# Designing a minibinder against a MaoC family dehydratase

The target is a MaoC family dehydratase from a Dehalococcoidia bacterium.

Target sequence: MSTTLPPLTEETAKPGTALNGYDRTITRSDIETFVGRTGEDIGSYEEGGALSVPTGMLMGLYGPLIHGTFHYEAGVHVSSDLTVTRIPRAEEPLHIGGEVLELFEKNGNKYVTFSVEVDSAAGERLARVEHTSIYALRKRST

Starting binder sequence: ELKLTLKEARELIVKYSGISEEEIKNWSIEEIANEAFEVIMQLNPKPPDNSRMRISFKIDEDEVELSVEYE

Folding the sequences together gives this model.
Amino acid sequence: MSTTLPPLTEETAKPGTALNGYDRTITRSDIETFVGRTGEDIGSYEEGGALSVPTGMLMGLYGPLIHGTFHYEAGVHVSSDLTVTRIPRAEEPLHIGGEVLELFEKNGNKYVTFSVEVDSAAGERLARVEHTSIYALRKRST
Amino acid sequence: ELKLTLKEARELIVKYSGISEEEIKNWSIEEIANEAFEVIMQLNPKPPDNSRMRISFKIDEDEVELSVEYE
């Protein structure tokens, strides 16, 4: 029986709430699929004999954090703020963690900001994303 | 800094993602914004080490704005 996740609400996602972390190894095949959407040359990501993880894949690591922590059906991207110490490489084992940083309401929309910390297997912080989404859209007239 | 209107976001998607204009004409504003966000991430080269990159999206009743900043 799988764990039933709570909905994302002001009660379940208070600032400081830890997200359920996960391990990820991004493969060369994953990167080939990602860059292939625009016809980009994968060679643009090769550096010093190693294949670097594209920025957009790093920014997308929030998904399994939030969906592994909350029952979260829809979100509208508002912002992603990426800080890189070192770009992760293909085939590098990573640990992804994070926490809820803030909830706020603006113009009837409800927002959540959370962190995504990308660490190497040795615990080195490689990158951090602060991602903001609308988790509850304002009701519009029908 | 790069800013896109909703029309420009649609054009970007068609140009770079292989999704046809016919397919996206029925998309919601949210679907268009999320896909344009993904395309912008693919078009930006990887940042140098020790760098910061911000991509933001703003939605208002009549407008969508995507912006990209580097430091």
């Amino acid at each position: 029986m799988s764990t039933t996740l709570p909905p994302l609400t002001e009660e379940t996602a208070k600032p400081g709430t830890a997200l359920n972390g996960y391990d990820r190894t991004i493969t060369r095949s994953d990167i080939e699929t990602f860059v292939g959407r625009t016809g980009e040359d994968i060679g643009s990501y090769e550096e010093g004999g190693a294949l670097s993880v594209p920025t957009g894949m790093l920014m997308g690591l929030y998904g399994p954090l939030i969906h592994g922590t909350f029952h979260y059906e829809a979100g509208v991207h508002v912002s992603s703020d990426l800080t890189v110490t070192r770009i992760p490489r293909a085939e590098e084992p990573l640990h992804i963690g994070g926490e809820v940083l803030e909830l706020f309401e603006k113009n009837g929309n409800k927002y959540v900001t959370f962190s995504v910390e990308v660490d190497s297997a040795a615990g080195e912080r490689l990158a951090r994303v602060e991602h903001t989404s609308i988790y509850a859209l304002r009701k519009r007239s029908t | 800094e790069l800013k896109l209107t909703l029309k420009e976001a649609r054009e970007l998607i068609v140009k770079y993602s292989g999704i046809s204009e016919e397919e996206i004409k029925n998309w919601s504003i949210e679907e268009i914004a999320n896909e344009a966000f993904e395309v912008i991430m693919q078009l930006n080269p990887k940042p140098p080490d020790n760098s910061r990159m911000r991509i933001s999206f703003k939605i208002d009743e009549d407008e969508v704005e995507l912006s990209v900043e580097y430091e």

All structures and binding effects described here are computed predictions, not laboratory measurements.

1. R52E/E61D is predicted to be neutral relative to the starting design, which remains the current lead. Reversing the charge at binder position 52, in the second strand, trades a salt bridge with target Asp81 for contact with target Thr83, suggesting that this bridge is dispensable. In a binder loop, Asp61 only grazes target Arg140.

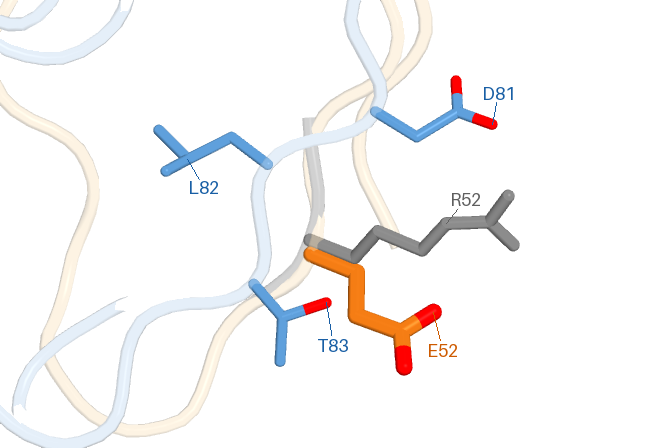
R52E near target Asp81, Leu82 and Thr83, with the old side chain gray, the new one orange and target residues blue. The close-ups each come from a single predicted structure, whose polar contacts are dashed; the text follows the consensus of the predictions, so the two can differ.

2. E35D/R52H/R54S leaves computed binding about the same. In the current lead, Glu35 has no stable partner, Arg52 pairs with target Asp81, and Arg54 brushes target Ser80 and Asp81. The variant cannot be placed reliably, so whether anything compensates for the missing arginines is unknown.

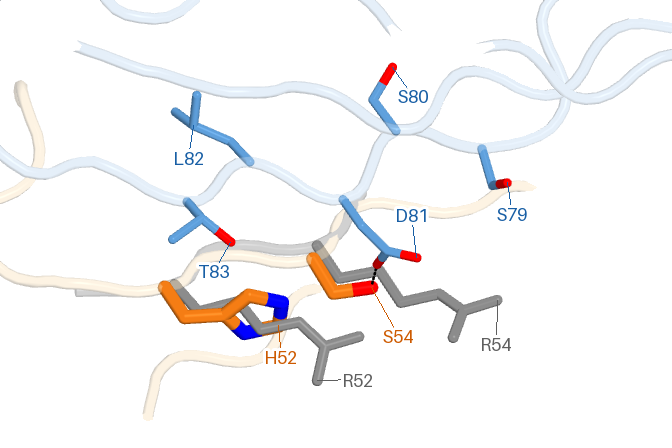
R52H and R54S beside target residues Ser79 to Thr83.

3. With K46Q/R52I, the modelled interaction is essentially unchanged. The substitutions remove the charges behind the salt bridges from binder loop residue Lys46 to target Glu47 and from binder Arg52 to target Asp81. Neither pairing seems essential, although the new geometry is uncertain.

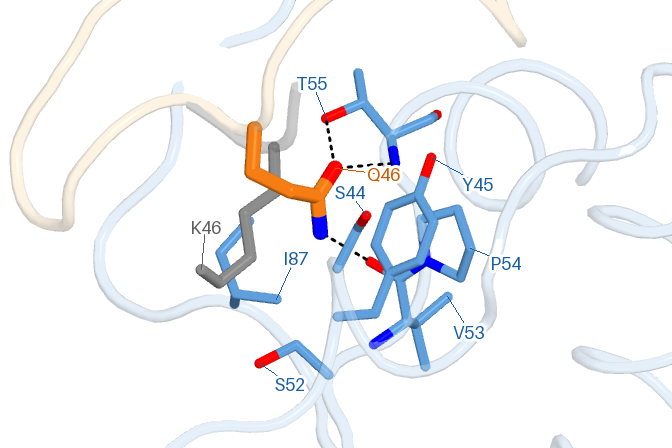
K46Q near target Ser44, Tyr45 and Ser52.

4. Q42Y/S56D makes little difference to predicted binding. Binder Gln42, in the third helix, hydrogen-bonds to the backbone of target Phe34, while binder Ser56 rests against target Ser79. A ring and a negative charge appear tolerated together, but their contacts are unresolved.

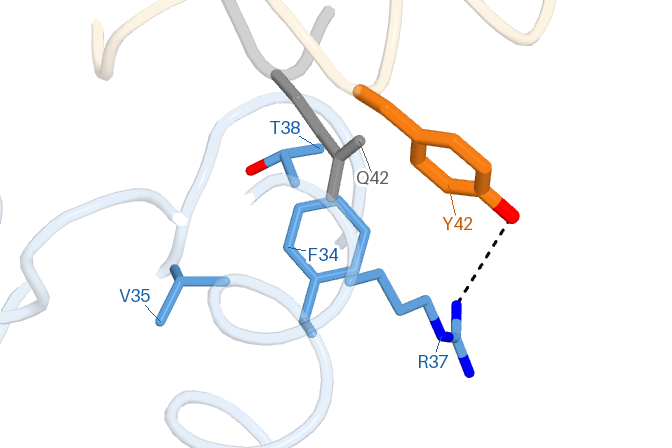
Q42Y beside target Phe34, Arg37 and Thr38.

5. Y16E/R54D/F57Y is a poorer predicted binder. Binder Phe57 originally lies against target Val76, His77 and Val78, whereas Tyr16 and Arg54 only skim the target. The added hydroxyl may fit badly, or binder Asp54 may repel target Asp81; with no dependable structure, the cause stays open.

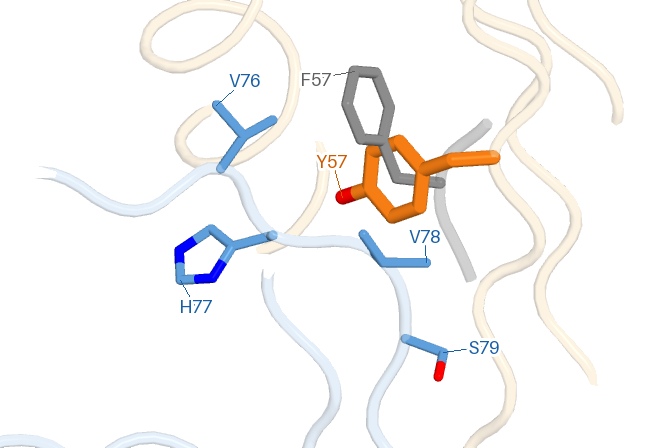
F57Y near target Val76 to Ser79, with the variant laid onto the earlier design's pose.

6. S51G/M53L is predicted to improve binding. Like the methionine before it, binder Leu53 touches target Thr55 and pairs its backbone with target Leu82, but it also reaches target Met59. Binder Gly51 keeps the backbone hydrogen bond to target Val84, while nearby loop contacts with target Ser52 and Arg86 disappear. Branched leucine may fit this hydrophobic patch better, though glycine's flexibility could also contribute. The variant becomes the current lead.

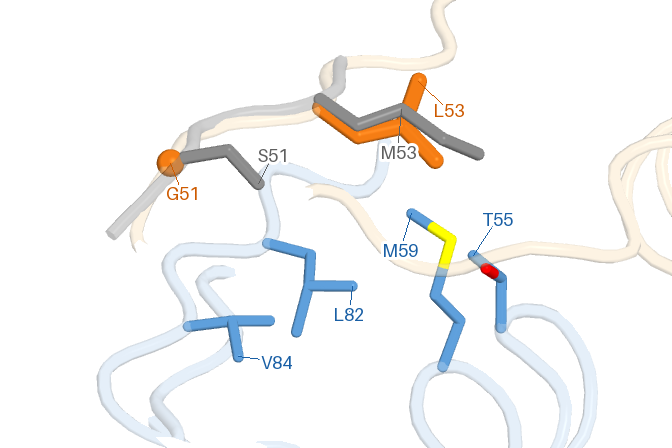
M53L and S51G with target Thr55, Met59, Leu82 and Val84.

7. Computed binding holds steady with S56A. Alanine meets target Ser79 just as serine does, so the hydroxyl at this strand position seems unnecessary. Binder Asn34 gains contact with target Val76, but the substitution is not carried forward.

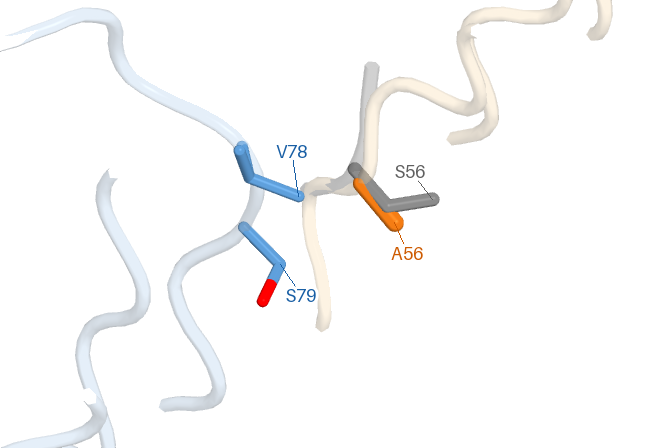
S56A beside target Val78 and Ser79.

8. E30I is predicted to be deleterious. In the current lead, Glu30 of the third helix sits against target Val76 and Leu137 and forms a salt bridge with target Arg140. Isoleucine cannot supply that charge pairing, a plausible explanation even though the variant's placement is uncertain.

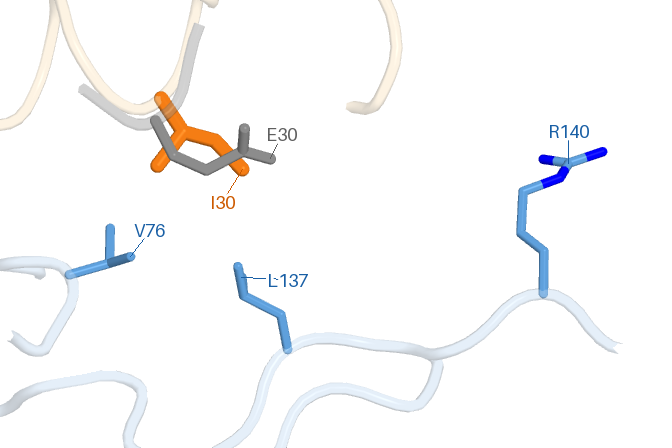
E30I with target Val76, Leu137 and Arg140.

9. With E30T/F37L/K46E, computed binding goes down. The binder again gives up Glu30, loses the Phe37 ring that lies against target His77, Ser79 and His131, and reverses a charge beside target Ser44. No reliable arrangement emerges, and any of these changes could contribute.

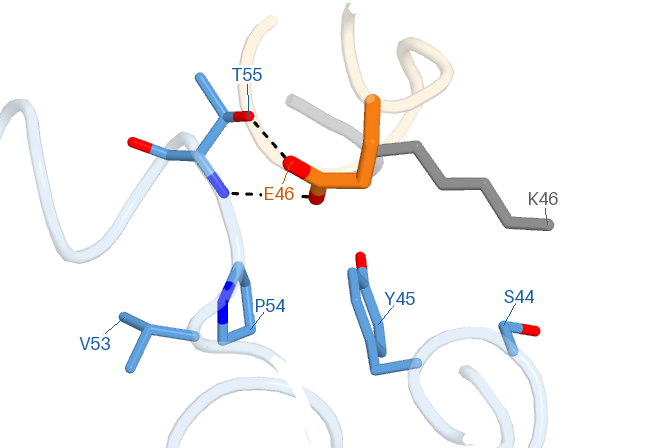
K46E near target Ser44, Tyr45 and Thr55.

10. R54D makes the modelled interaction weaker. In the current lead, Arg54 forms a salt bridge with target Asp81. The new contacts are uncertain, but aspartate would bring like charges together. Since serine is tolerated here in variant 2, albeit in a different background, repulsion may matter more than the missing arginine.

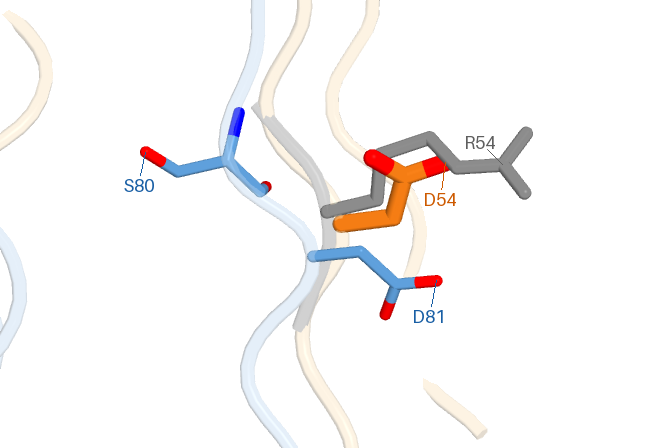
R54D beside target Ser80 and Asp81.

11. E30G/F37Q/Q42Y is a far poorer predicted binder. All three substitutions fall in the binder's third helix, replacing side chains that engage target Arg140, His77 and Phe34, respectively. Glycine may also destabilize the helix. The tolerance of Q42Y in variant 4 points toward the other two, but the complex is too uncertain to confirm this.

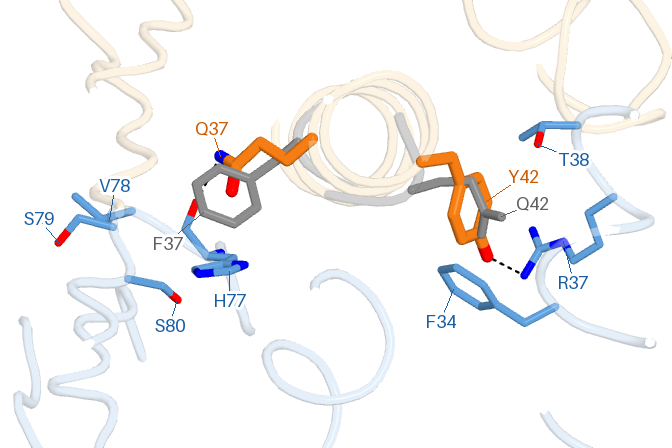
Q42Y and F37Q with target Phe34, Arg37, Thr38 and His77 to Ser80.

12. With M41L/Q42L/F57V, the modelled interaction gets stronger. Binder Leu41 settles against target Met59, which Met41 only grazes. Binder Leu42 gives up glutamine's hydrogen bond but still touches target Phe34, Arg37 and Thr38. Binder Val57 keeps the backbone pairing with target Val78 and adds packing there. Elsewhere, binder Asn44 gains a hydrogen bond to target Tyr45, while some contacts fade, including binder Pro47 with target Ile87. Leucine suits helices and valine suits strands, so both packing and backbone preference may help, though no single substitution can be credited. All three pass into the current lead.

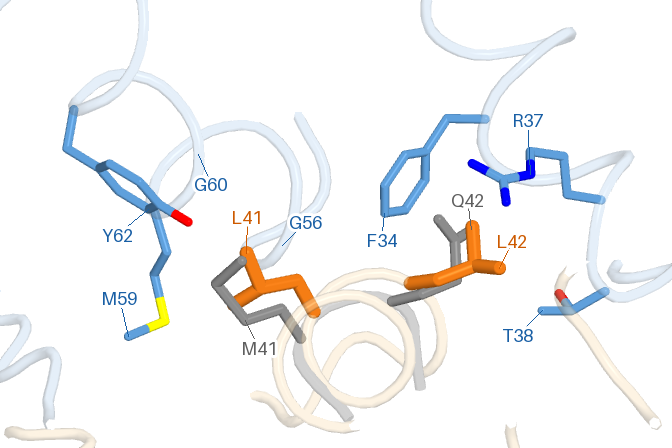
Q42L and M41L with target Phe34, Arg37, Thr38, Gly56 and Met59.

13. F37N/P45Y/S56H is predicted to impair binding. Binder Asn37 hydrogen-bonds to the backbone of target His77 but lacks phenylalanine's contacts with target Ser79 and His131. The backbone of binder Tyr45 gains a hydrogen bond to target Thr55, and binder His56 stays against target Ser79. The new polar bonds may fail to repay the lost aromatic packing.

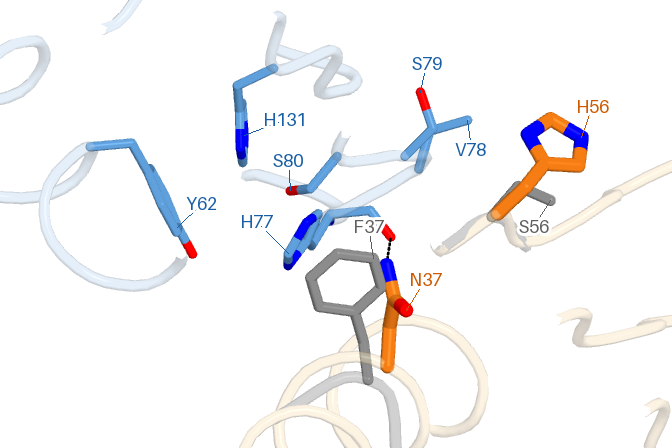
F37N and S56H near target His77, Ser79 and His131.

14. P45F sends computed binding sharply up. Binder loop residue Pro45 makes only glancing contact with target Thr55, whereas Phe45 hydrogen-bonds to it through the backbone. Binder Asn44 gains a hydrogen bond to target Glu40 and binder Pro47 returns to target Ile87, although binder Glu38 loses its bond to target Tyr62 and binder Glu30 leaves target Val76. The new ring has no evident target partner, so the benefit probably comes from removing proline, which frees a backbone NH and lets the loop adjust. This variant becomes the current lead.

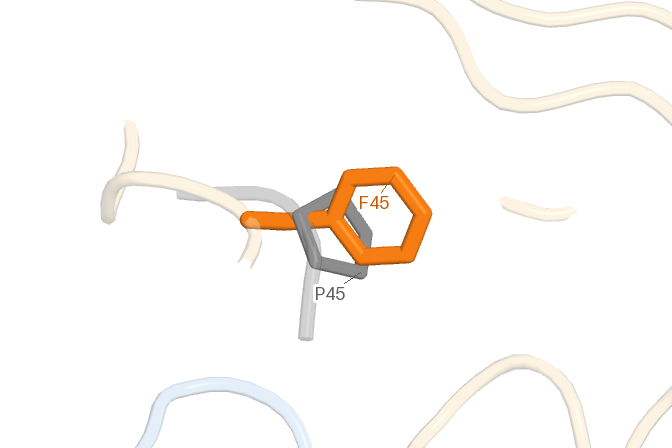
P45F, with no target residue close enough to be drawn.

15. N44G/E61P/E65V is predicted to be strongly deleterious. Binder Asn44 hydrogen-bonds to target Glu40 and Tyr45, which glycine scarcely reaches, so the loop may lose an anchor. Binder positions 61 and 65 have no lasting target contact before or after, but their substitutions could disturb the fold.

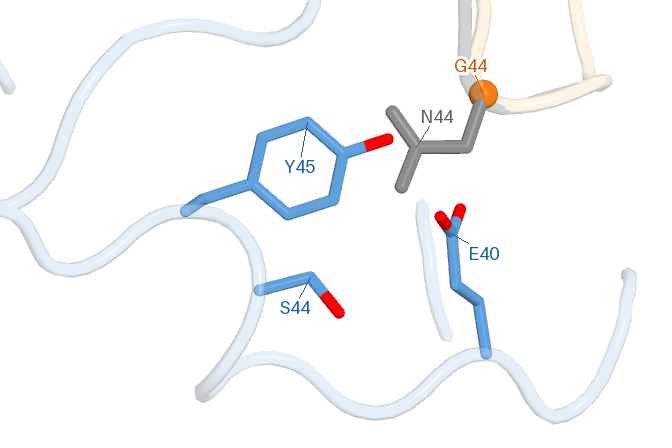
N44G beside target Glu40, Ser44 and Tyr45.

16. With F37R/F45Y/R52V, the modelled interaction gets much weaker. Binder Arg37 hydrogen-bonds to target His77 but loses the ring's contacts with target Ser79 and His131, and binder Asn34 and Glu38 also lose interactions with that same His77. Binder Tyr45 preserves the backbone bond to target Thr55, while binder Val52 touches target Asp81 without a salt bridge. Because earlier variants tolerate losing Arg52, F37R is the likeliest cause, though it is not isolated.

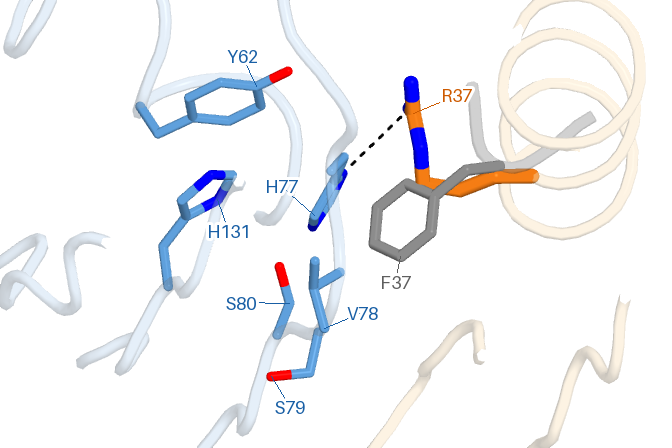
F37R near target Tyr62, His77, Ser79 and His131.

The best design overall is variant 14, which carries M41L/Q42L/P45F/S51G/M53L/F57V. It is a far better predicted binder than the start, and its interface is modelled with confidence.

Final sequence: ELKLTLKEARELIVKYSGISEEEIKNWSIEEIANEAFEVILLLNFKPPDNGRLRISVKIDEDEVELSVEYE

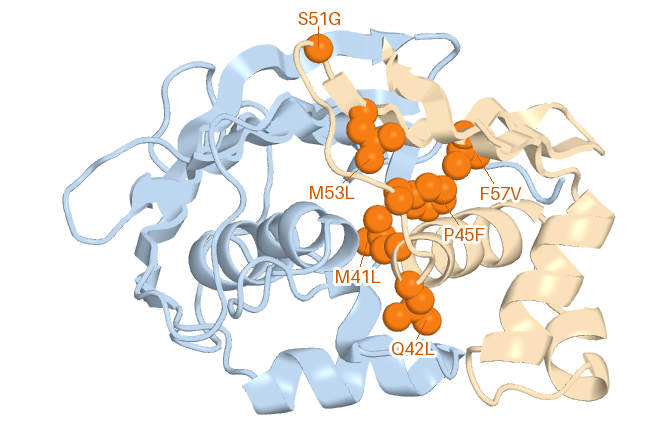
The whole final complex, with the target pale blue, the binder pale orange and side chains that differ from the start as orange spheres.

The predictions favor a binder whose strand pairs with the backbone of target Val78, Ser80 and Leu82, here through Val57, Ile55 and Leu53. Aliphatic side chains at binder positions 41, 53 and 55 gather around target Met59, and binder Leu42 covers target Phe34. Around target His77, the favored binder arrangement is an aromatic Phe37 flanked by hydrogen-bonding Asn34 and Glu38. In the binder loop, the predictions favor a polar Asn44 reaching target Glu40 and Tyr45, and a residue at 45 whose backbone can bond to target Thr55.

Binder Arg52 and Arg54 complement target Asp81, although position 52, like 56, appears forgiving. The predictions argue against aspartate at binder position 54, proline at 45 and isoleucine in place of Glu30. They also discourage replacing Phe37 or Asn44, though that evidence comes only from combined substitutions.